# Tuning a minibinder against a Methanocella protein

The target is a putative gamma-glutamylcyclotransferase from Methanocella sp. CWC-04.

Target sequence: MEILNTNSNFLSPVMEKSYNLFSYGTLMEEACVKEVIGRVPEMKPALVEGFHRFFDTDIGYYSARMETGVSIEGVLLMGLSDNEINSLDEYEGVRYGIYERAGVKARIVENGMVVDAFIYVKGKKRFIRH

Starting binder: SEEDEEVLLVFFIVEKDEEEDVWNLYINIYSEDGDPIQIVEEYETLEEAFERIREYIEEVEEEARVELRPGESDPEEGRYAFELVVTYELEQ

The predicted pose of the binder on its target:
């Protein structure tokens, strides 16, 4: 492997940002991902520690919250663009407070590699009480 | 076009209350710029709760476009979930 050795890369366009998303619900399925972002990215089984997956009776879908000593199994969607993240935010209803996007470390099951990723967690909105 | 629209996300959750032997229907309404609203109703049977959901959708559909999406139901746990996307066209 060549580590580094070209002057021409100094003049290259700015590299596009690349993101990972850890999914533990409907976005674990290729068909759903394709419908939301228009393609199937690299998808790998992964684990996130320090979060609890639960059925959220406010929305009728699974959600997540931080909890020491537990982990969530799921799927890591890799190499996402800014636009694809925006589409995922719309799908998850971030604008309406359904979920909130947060940063986590995800461990890829097959090789133990840890990567930075996003996770959708329970949104902060509260129902009005009488 | 879409600038003149308001969207609400309405979540229906139907749960069996084993202690009271009733079905609870939660109607949870989210908007972009407000606190969400919860309506709770009680029914003797699952069929009555589903009939109420259909009635709700029919009433809203008189004034808005709707799209019904499945939620993550678990019938073995006595739990059913649906999501309704409601789009109102605003008059200017």
């Amino acid at each position: 492997m060549e580590i580094l050795n070209t002057n021409s890369n100094f003049l290259s366009p700015v590299m596009e940002k690349s993101y990972n998303l850890f999914s533990y619900g409907t976005l674990m399925e290729e068909a759903c991902v394709k419908e939301v972002i228009g393609r199937v990215p690299e998808m790998k089984p992964a684990l996130v520690e320090g979060f609890h997956r639960f059925f959220d009776t406010d929305i009728g879908y699974y959600s997540a919250r931080m909890e020491t000593g537990v982990s969530i199994e799921g799927v890591l969607l890799m190499g996402l663009s800014d636009n694809e993240i925006n589409s995922l935010d719309e799908y998850e209803g971030v604008r309406y407070g359904i979920y909130e996007r947060a940063g986590v470390k995800a461990r890829i099951v097959e090789n133990g590699m840890v990567v930075d990723a996003f996770i959708y967690v329970k949104g902060k909105k509260r129902f009005i009480r009488h | 076009s879409e600038e003149d629209e308001e969207v609400l996300l309405v979540f229906f959750i139907v749960e069996k209350d084993e202690e009271e032997d009733v079905w609870n229907l939660y109607i949870n309404i989210y908007s972009e710029d407000g606190d969400p609203i919860q309506i709770v109703e009680e029914y003797e049977t699952l069929e009555e709760a589903f009939e109420r959901i259909r009635e709700y959708i029919e009433e809203v559909e008189e004034e808005a476009r709707v799209e019904l999406r499945p939620g993550e139901s678990d019938p073995e746990e006595g739990r059913y979930a649906f999501e309704l996307v409601v789009t109102y066209e605003l008059e200017q």

All structures and effects here are computed predictions, not experimental measurements.

## 1. E72P and E83Y

The binder's loop residue E72 hydrogen-bonds to the backbone of target G60 and Y62 and packs against Y61 and Y62. Its strand residue E83 hydrogen-bonds to target Y61.

The predicted effect is strongly negative, and no reliable complex emerges. Proline has no backbone NH to donate and tyrosine is much bulkier than glutamate, so either could disrupt this polar patch.

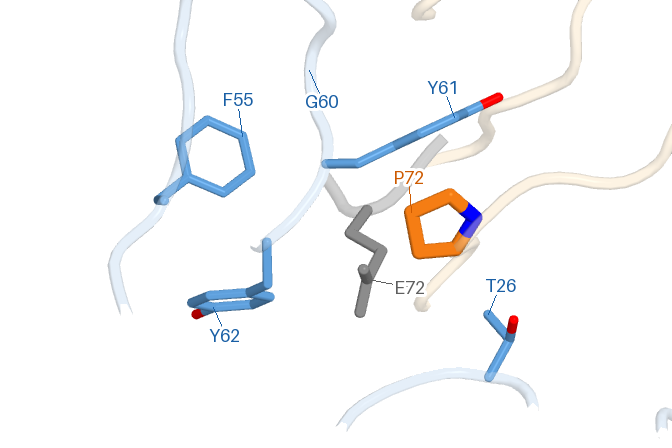
E72P near target G60, Y61 and Y62, with the old side chain gray, the new one orange and target residues blue. Each close-up shows one of several predicted models, with close polar atoms joined by dashes; the discussion ignores those that don't recur across predictions.

## 2. Y30W and P36R

On a binder strand, Y30 rests against target I59, I98 and F127. Loop residue P36 lies along target K125 to F127 and pairs its backbone with I128.

Predicted affinity falls. W30 keeps the same partners, while R36 adds a hydrogen bond to the backbone of target Y96 but brings positive charge close to K125. The backbone bonds from binder S31, E32 and G34 to K125 disappear, suggesting that repulsion or extra bulk unsettles the loop.

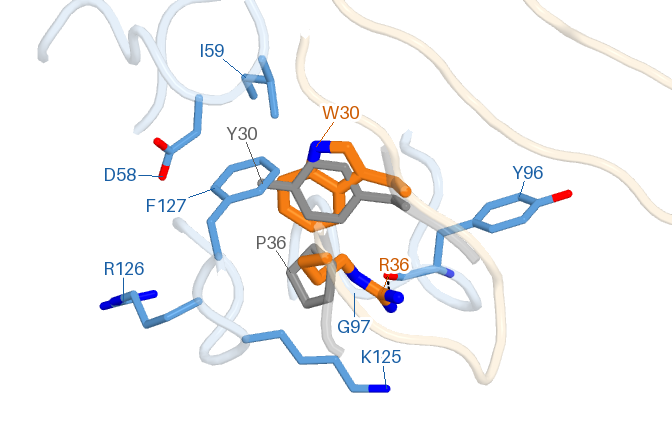
P36R and Y30W with target I59, Y96, K125 and F127.

## 3. I37L and R79E

Both positions lie on binder strands: I37 only grazes target F127, and R79 packs against target F55.

Predicted affinity drops sharply, leaving no trustworthy binding mode. The charge reversal is the more drastic change and may spoil the contact with F55, though the leucine could contribute too.

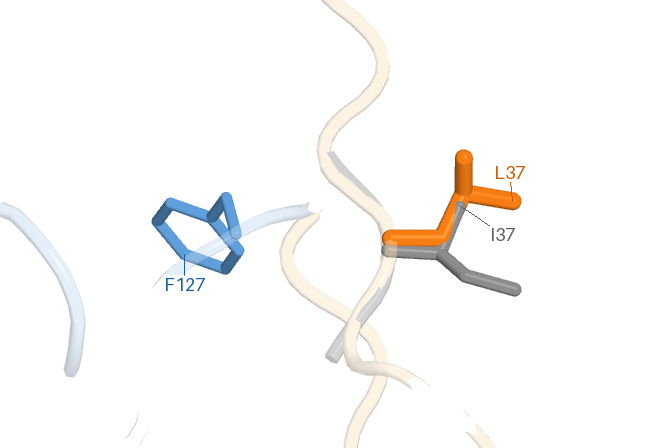
I37L beside target F127, with the variant laid onto the earlier design's pose.

## 4. N28L and Q38V

The binder's strand residues N28 and Q38 both touch target F127, and N28 also hydrogen-bonds to the backbone of target D58.

The pair has a large negative predicted effect, and the binder's placement becomes uncertain. Leucine's side chain cannot make the bond to D58, and valine may be too short to reach F127.

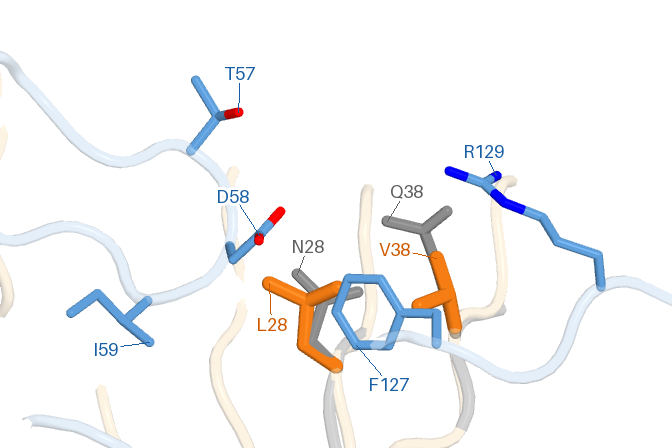
N28L and Q38V near target D58 and F127, with the variant laid onto the earlier design's pose.

## 5. F11I and E72H

F11, on the binder's first strand, sits against the hydrophobic side chains of target I59, Y61 and I98. E72 holds the target backbone at G60 and Y62.

Predicted affinity falls steeply. Of the old partners at position 11, isoleucine keeps only Y61. H72 turns to target T26, Y61 and Y91, giving up G60 and Y62, and binder I13 loses target T57 and I59. A new salt bridge from binder E32 to target R95 apparently cannot offset this looser fit.

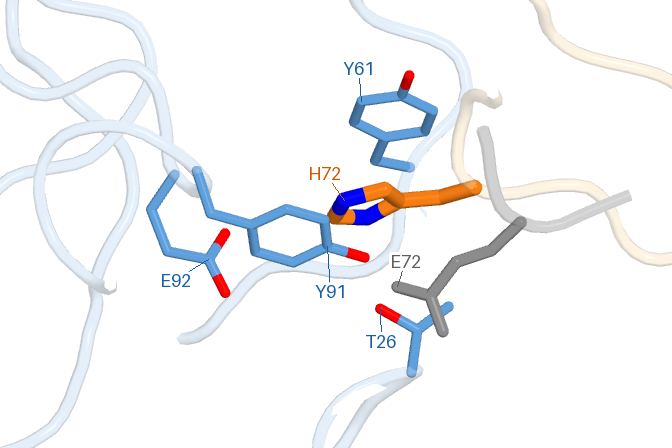
E72H with target T26, Y61 and Y91, with the old binder laid onto the new pose.

## 6. P36S and E72Y

The binder's P36 covers target K125 to F127, while E72 bonds to the backbone of target G60 and Y62.

Here the predicted effect is heavily negative. S36 still pairs with target I128 but stops packing against K125 and R126. Y72 reaches target F55 and keeps the G60 bond, yet loses the one to Y62. A ring may be a poor substitute for a side chain that can bond to that backbone.

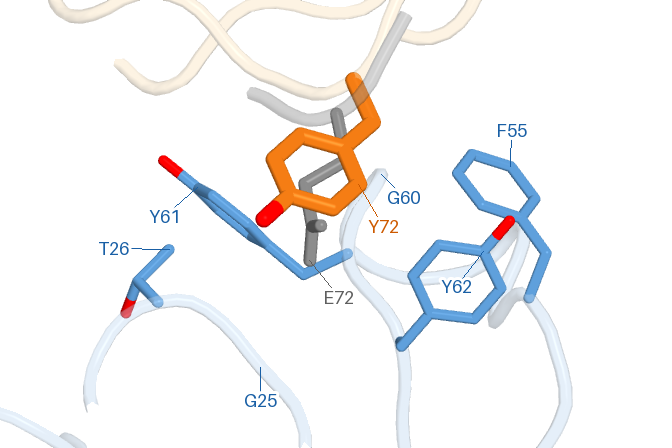
E72Y with target F55, G60, Y61 and Y62.

## 7. L9H and E72N

L9, on the binder's first strand, packs against target Y96 and I98. E72 lies against target Y61 and Y62, with backbone partners G60 and Y62.

Predicted affinity rises, and this candidate becomes the incumbent. H9 keeps both of leucine's partners. N72 preserves the bonds to G60 and Y62 and adds contact with F55, so a compact, neutral amide seems to suit the site. Binder E32 also forms a salt bridge with target R95, though that appeared in candidates 5 and 6 as well. Neither replacement can be credited alone.

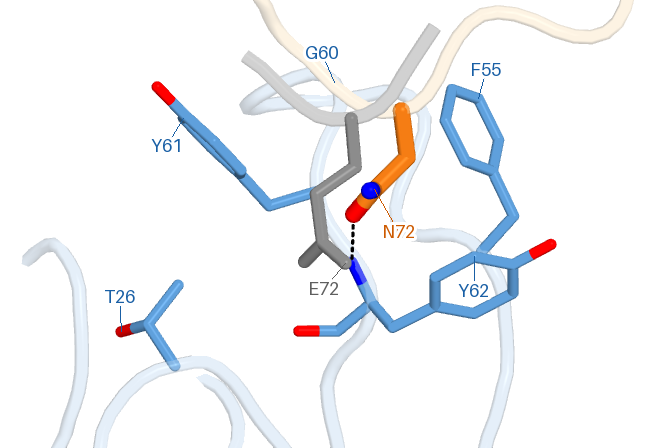
E72N with target F55, G60, Y61 and Y62.

## 8. D35L and R79A

In the incumbent, loop residue D35 touches target I128, and R79 leans on target F55.

The result is a large fall in predicted affinity. L35 adds contact with target K125, but A79 is too short to hold F55. Binder Q38 gains backbone bonds to target I128 and H130 while S31 and E32 lose theirs to K125. The target's tail seems to shift, trading away useful contacts.

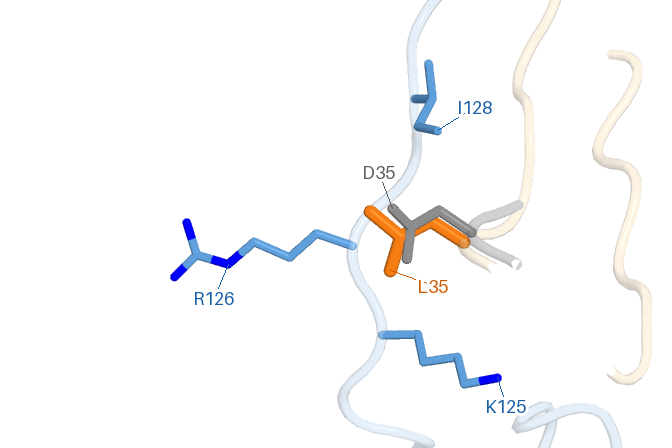
D35L with target K125, R126 and I128.

## 9. H9Q and Y56F

The binder's H9 lies against target Y96 and I98. Y56 sits in a binder helix and has no consistent contact with the target.

The predicted effect is negative. Q9 touches the same residues and F56 stays clear of the interface, so the contacts do not explain the loss. A flat ring may fit Y96 better, or the missing hydroxyl may matter within the binder.

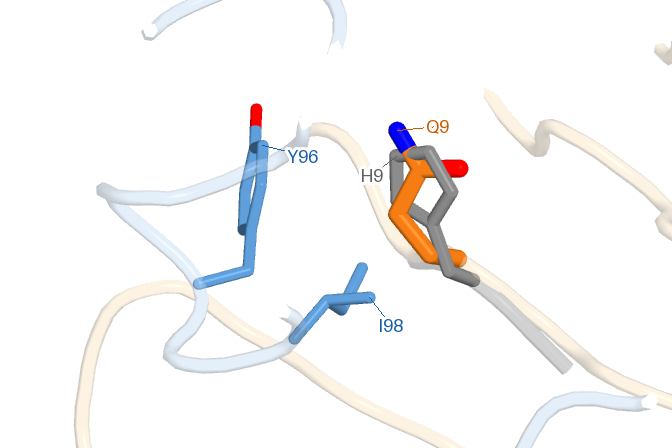
H9Q with target Y96 and I98.

## 10. E15L and S31E

E15, on the binder's first strand, brushes target F55 and T57. Loop residue S31 hydrogen-bonds through its backbone to target K125.

The predicted effect is positive, and both replacements join the incumbent. L15 only skims T57, and E31 keeps the K125 bond. Binder R79 gains a hydrogen bond to target Y62, while the E32 salt bridge to R95 goes. Negative charge at 31 plausibly complements the target's basic tail, although no new salt bridge appears and L15 may share the credit.

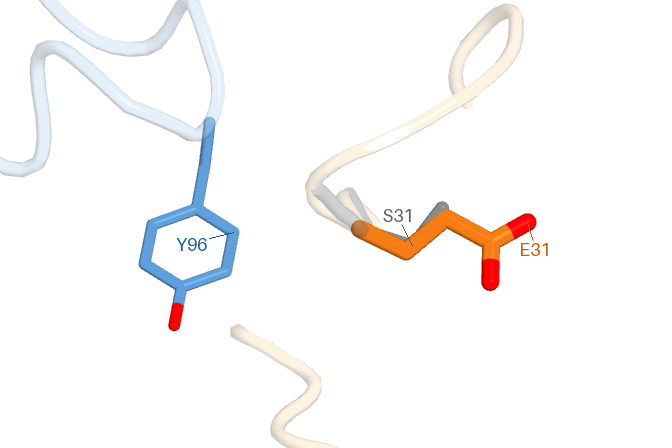
S31E near target Y96.

## 11. D4N and Y30F

The binder's D4 is in a loop with no lasting target contact. Y30 nestles against target I59, I98 and F127.

Affinity is predicted to fall. F30 retains those partners and adds G97, and binder N28 gains a bond to the backbone of target T57. The contacts offer no clear cause, and either the lost hydroxyl or the lost charge could matter.

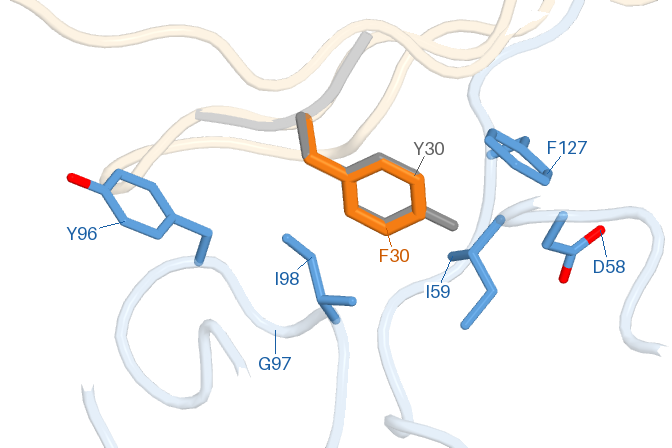
Y30F with target I59, G97, I98 and F127.

## 12. Q38E and R79W

Binder Q38 rests on target F127. R79 now both packs against target F55 and hydrogen-bonds to Y62.

Predicted affinity falls a long way. E38 keeps F127 but puts a negative charge near target D58. W79 still meets F55 without bonding to Y62, and binder N72 loses Y62 too. Charge repulsion and the weakened grip on Y62 are both plausible causes.

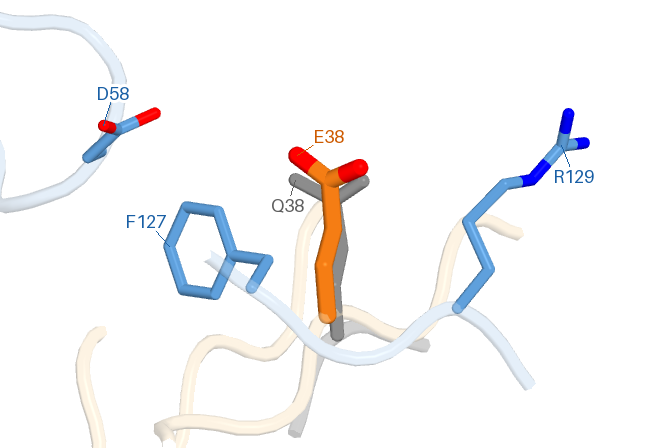
Q38E with target D58, F127 and R129.

## 13. E31I and N72W

The binder's E31 bonds through its backbone to target K125. N72 fits among target F55, Y61 and Y62 and bonds to the backbone of G60 and Y62.

Together they have a strongly negative predicted effect. I31 loses the K125 bond. W72 keeps its aromatic neighbours, but both it and binder R79 lack their former bonds to Y62. As with histidine and tyrosine, a ring at 72 seems to cost polar contacts that packing cannot replace.

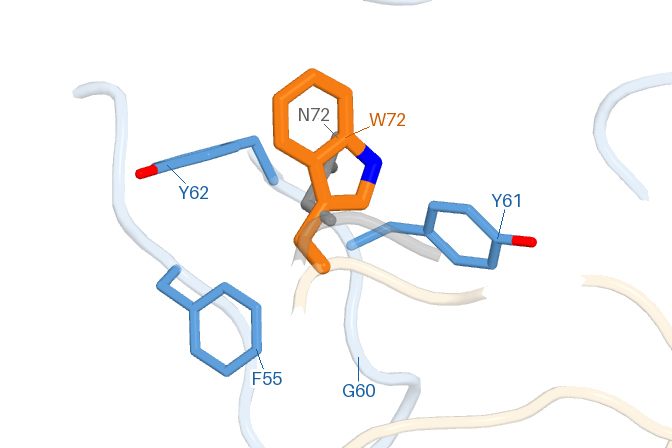
N72W with target F55, G60, Y61 and Y62.

## 14. H9I and F11R

These neighbours on the binder's first strand share target I98. H9 also touches target Y96, while F11 touches I59 and Y61.

Predicted affinity goes down. I9 keeps its partners, but R11 trades packing on I59 and Y61 for a hydrogen bond to the I59 backbone. Binder I13 and Y30 also stop packing on I59. New bonds to the backbone of target T57 and D58 seem poor compensation for the lost hydrophobic contact.

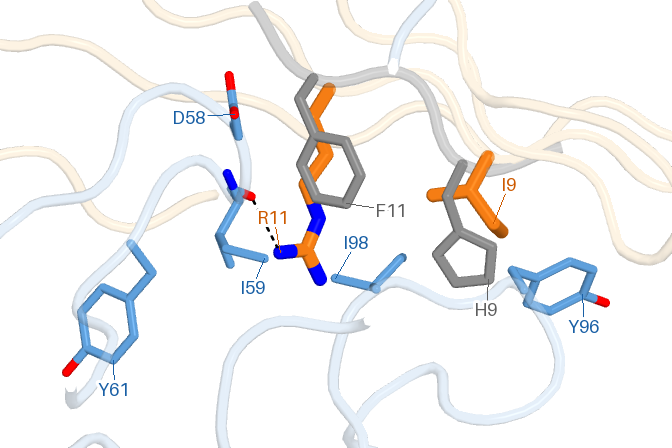
F11R and H9I with target I59, Y61, Y96 and I98.

## 15. Y30L and P36L

Binder Y30 and P36 both touch target F127, with Y30 also meeting I59 and I98, and P36 meeting K125 and R126.

The predicted effect is severely negative, with no dependable bound arrangement. Losing an aromatic ring and a loop-stiffening proline together may leave F127 without a well-shaped seat.

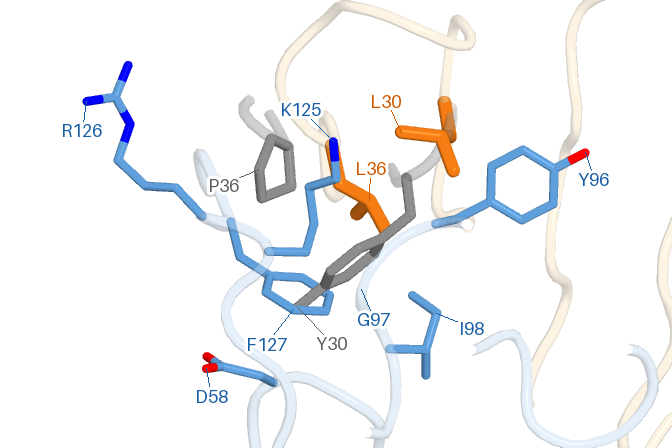
P36L and Y30L with target I98, K125, R126 and F127.

## 16. E31S and R79S

The first replacement restores the binder's original serine where E31 bonds to target K125. The second shortens R79, the partner of target F55 and Y62.

A large drop in predicted affinity follows. S31 keeps the backbone bond, but S79 has no stable target contact, and binder N72 loses its packing on Y61 and its bond to Y62. Arginine's reach probably helps organize this patch, though the lost charge at 31 may also count.

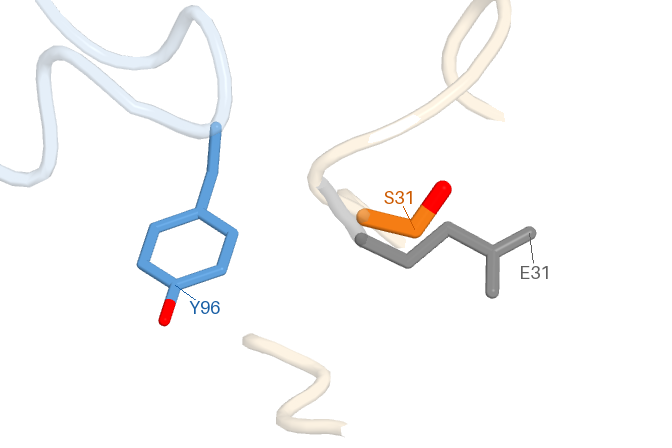
E31S near target Y96.

## 17. E31K and P36R

Both binder residues sit in the loop beside target K125, where E31 makes a backbone hydrogen bond and P36 packs along K125 to F127.

Predicted affinity falls sharply. K31 loses the bond and merely grazes target Y96. R36 pairs its backbone with I128 but packs only on F127. Added positive charge is likely unwelcome beside the target's K124, K125 and R126.

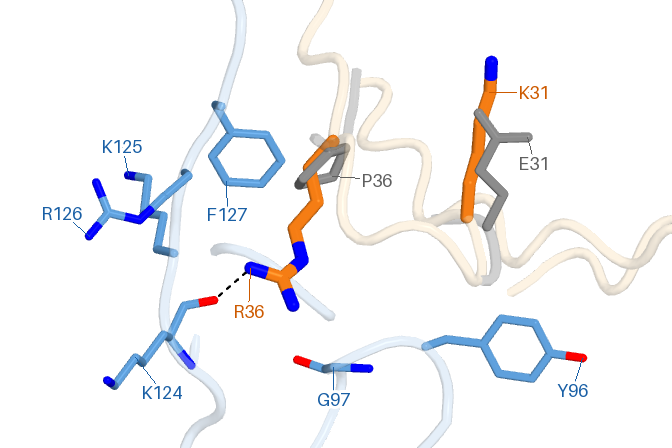
P36R and E31K with target Y96, K124, K125, R126 and F127.

## 18. F11R and P36L

The binder's F11 contacts target I59, Y61 and I98, and P36 contacts K125, R126 and F127.

This combination has a negative predicted effect. R11 again bonds to the I59 backbone and now packs only on Y61, while binder V7, H9 and I13 each lose contact with part of the target. L36 gains backbone bonds to R126 and I128. As in candidate 14, extra hydrogen bonds seem not to make up for poorer packing along the first strand.

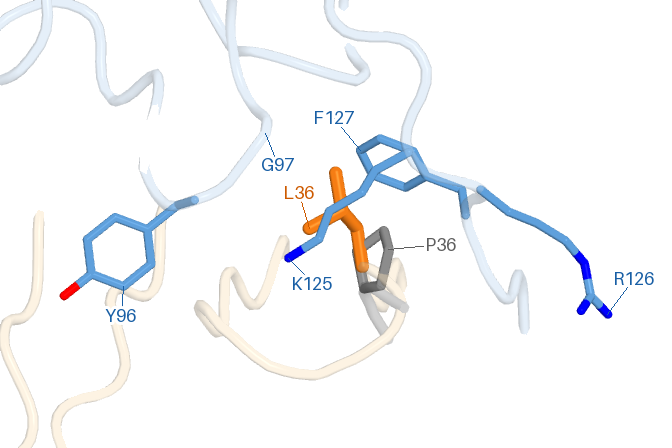
P36L with target K125, R126 and F127.

## 19. N28S and R69M

Binder N28 bonds to the backbone of target D58 and touches F127. R69, on another strand, makes only glancing contact with target Y61.

Predicted affinity declines. Both new residues keep the old contacts, and binder Y30 adds target G97, so the interface gives no evident reason for the loss.

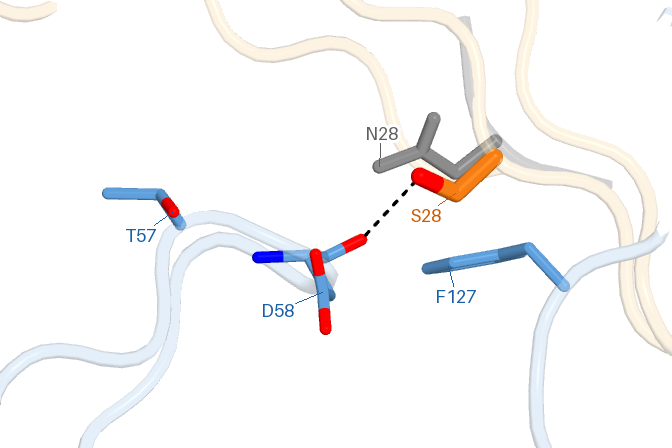
N28S with target T57, D58 and F127.

## What this target wants

The best design is candidate 10, carrying L9H, E15L, S31E and E72N. Its interface is confidently modelled, and its predicted affinity is far above the starting binder's.

Final binder: SEEDEEVLHVFFIVLKDEEEDVWNLYINIYEEDGDPIQIVEEYETLEEAFERIREYIEEVEEEARVELRPGNSDPEEGRYAFELVVTYELEQ

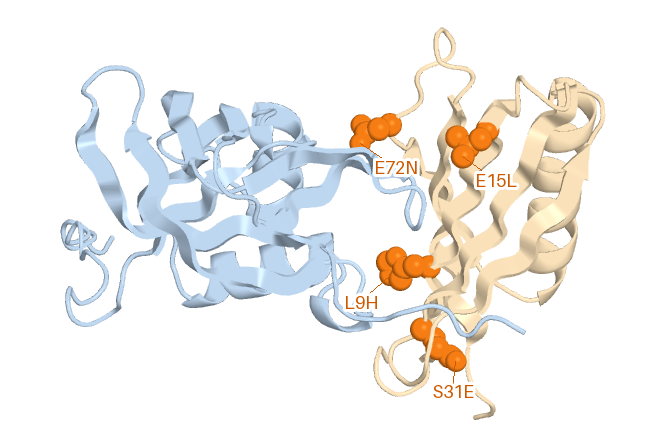
The final complex, with the target pale blue, the binder pale orange and side chains that differ from the start as orange spheres.

Every candidate changed two residues, so preferences at single positions are inferences.

The predictions favor a well-packed centre, with binder F11 and Y30 covering target I59 and I98, I13 beside T57 and I59, and V7 and H9 against Y96. Candidates with isoleucine or arginine at 11, or another side chain at 30, all fare worse.

Around target F55 to Y62, they favor polar side chains of the right length: a small amide at binder 72, a long arginine at 79, asparagine at 28 for the D58 backbone, and glutamate at 83 for Y61. Rings at 72 and shorter, acidic or aromatic residues at 79 all accompany large predicted losses.

Along the target's basic tail, they favor a binder loop whose backbone holds K125 through positions 31, 32 and 34, with glutamate at 31, proline at 36 and neutral glutamine at 38 against F127. They disfavor positive charge near K125, negative charge near D58, and new hydrogen bonds gained at the expense of central packing.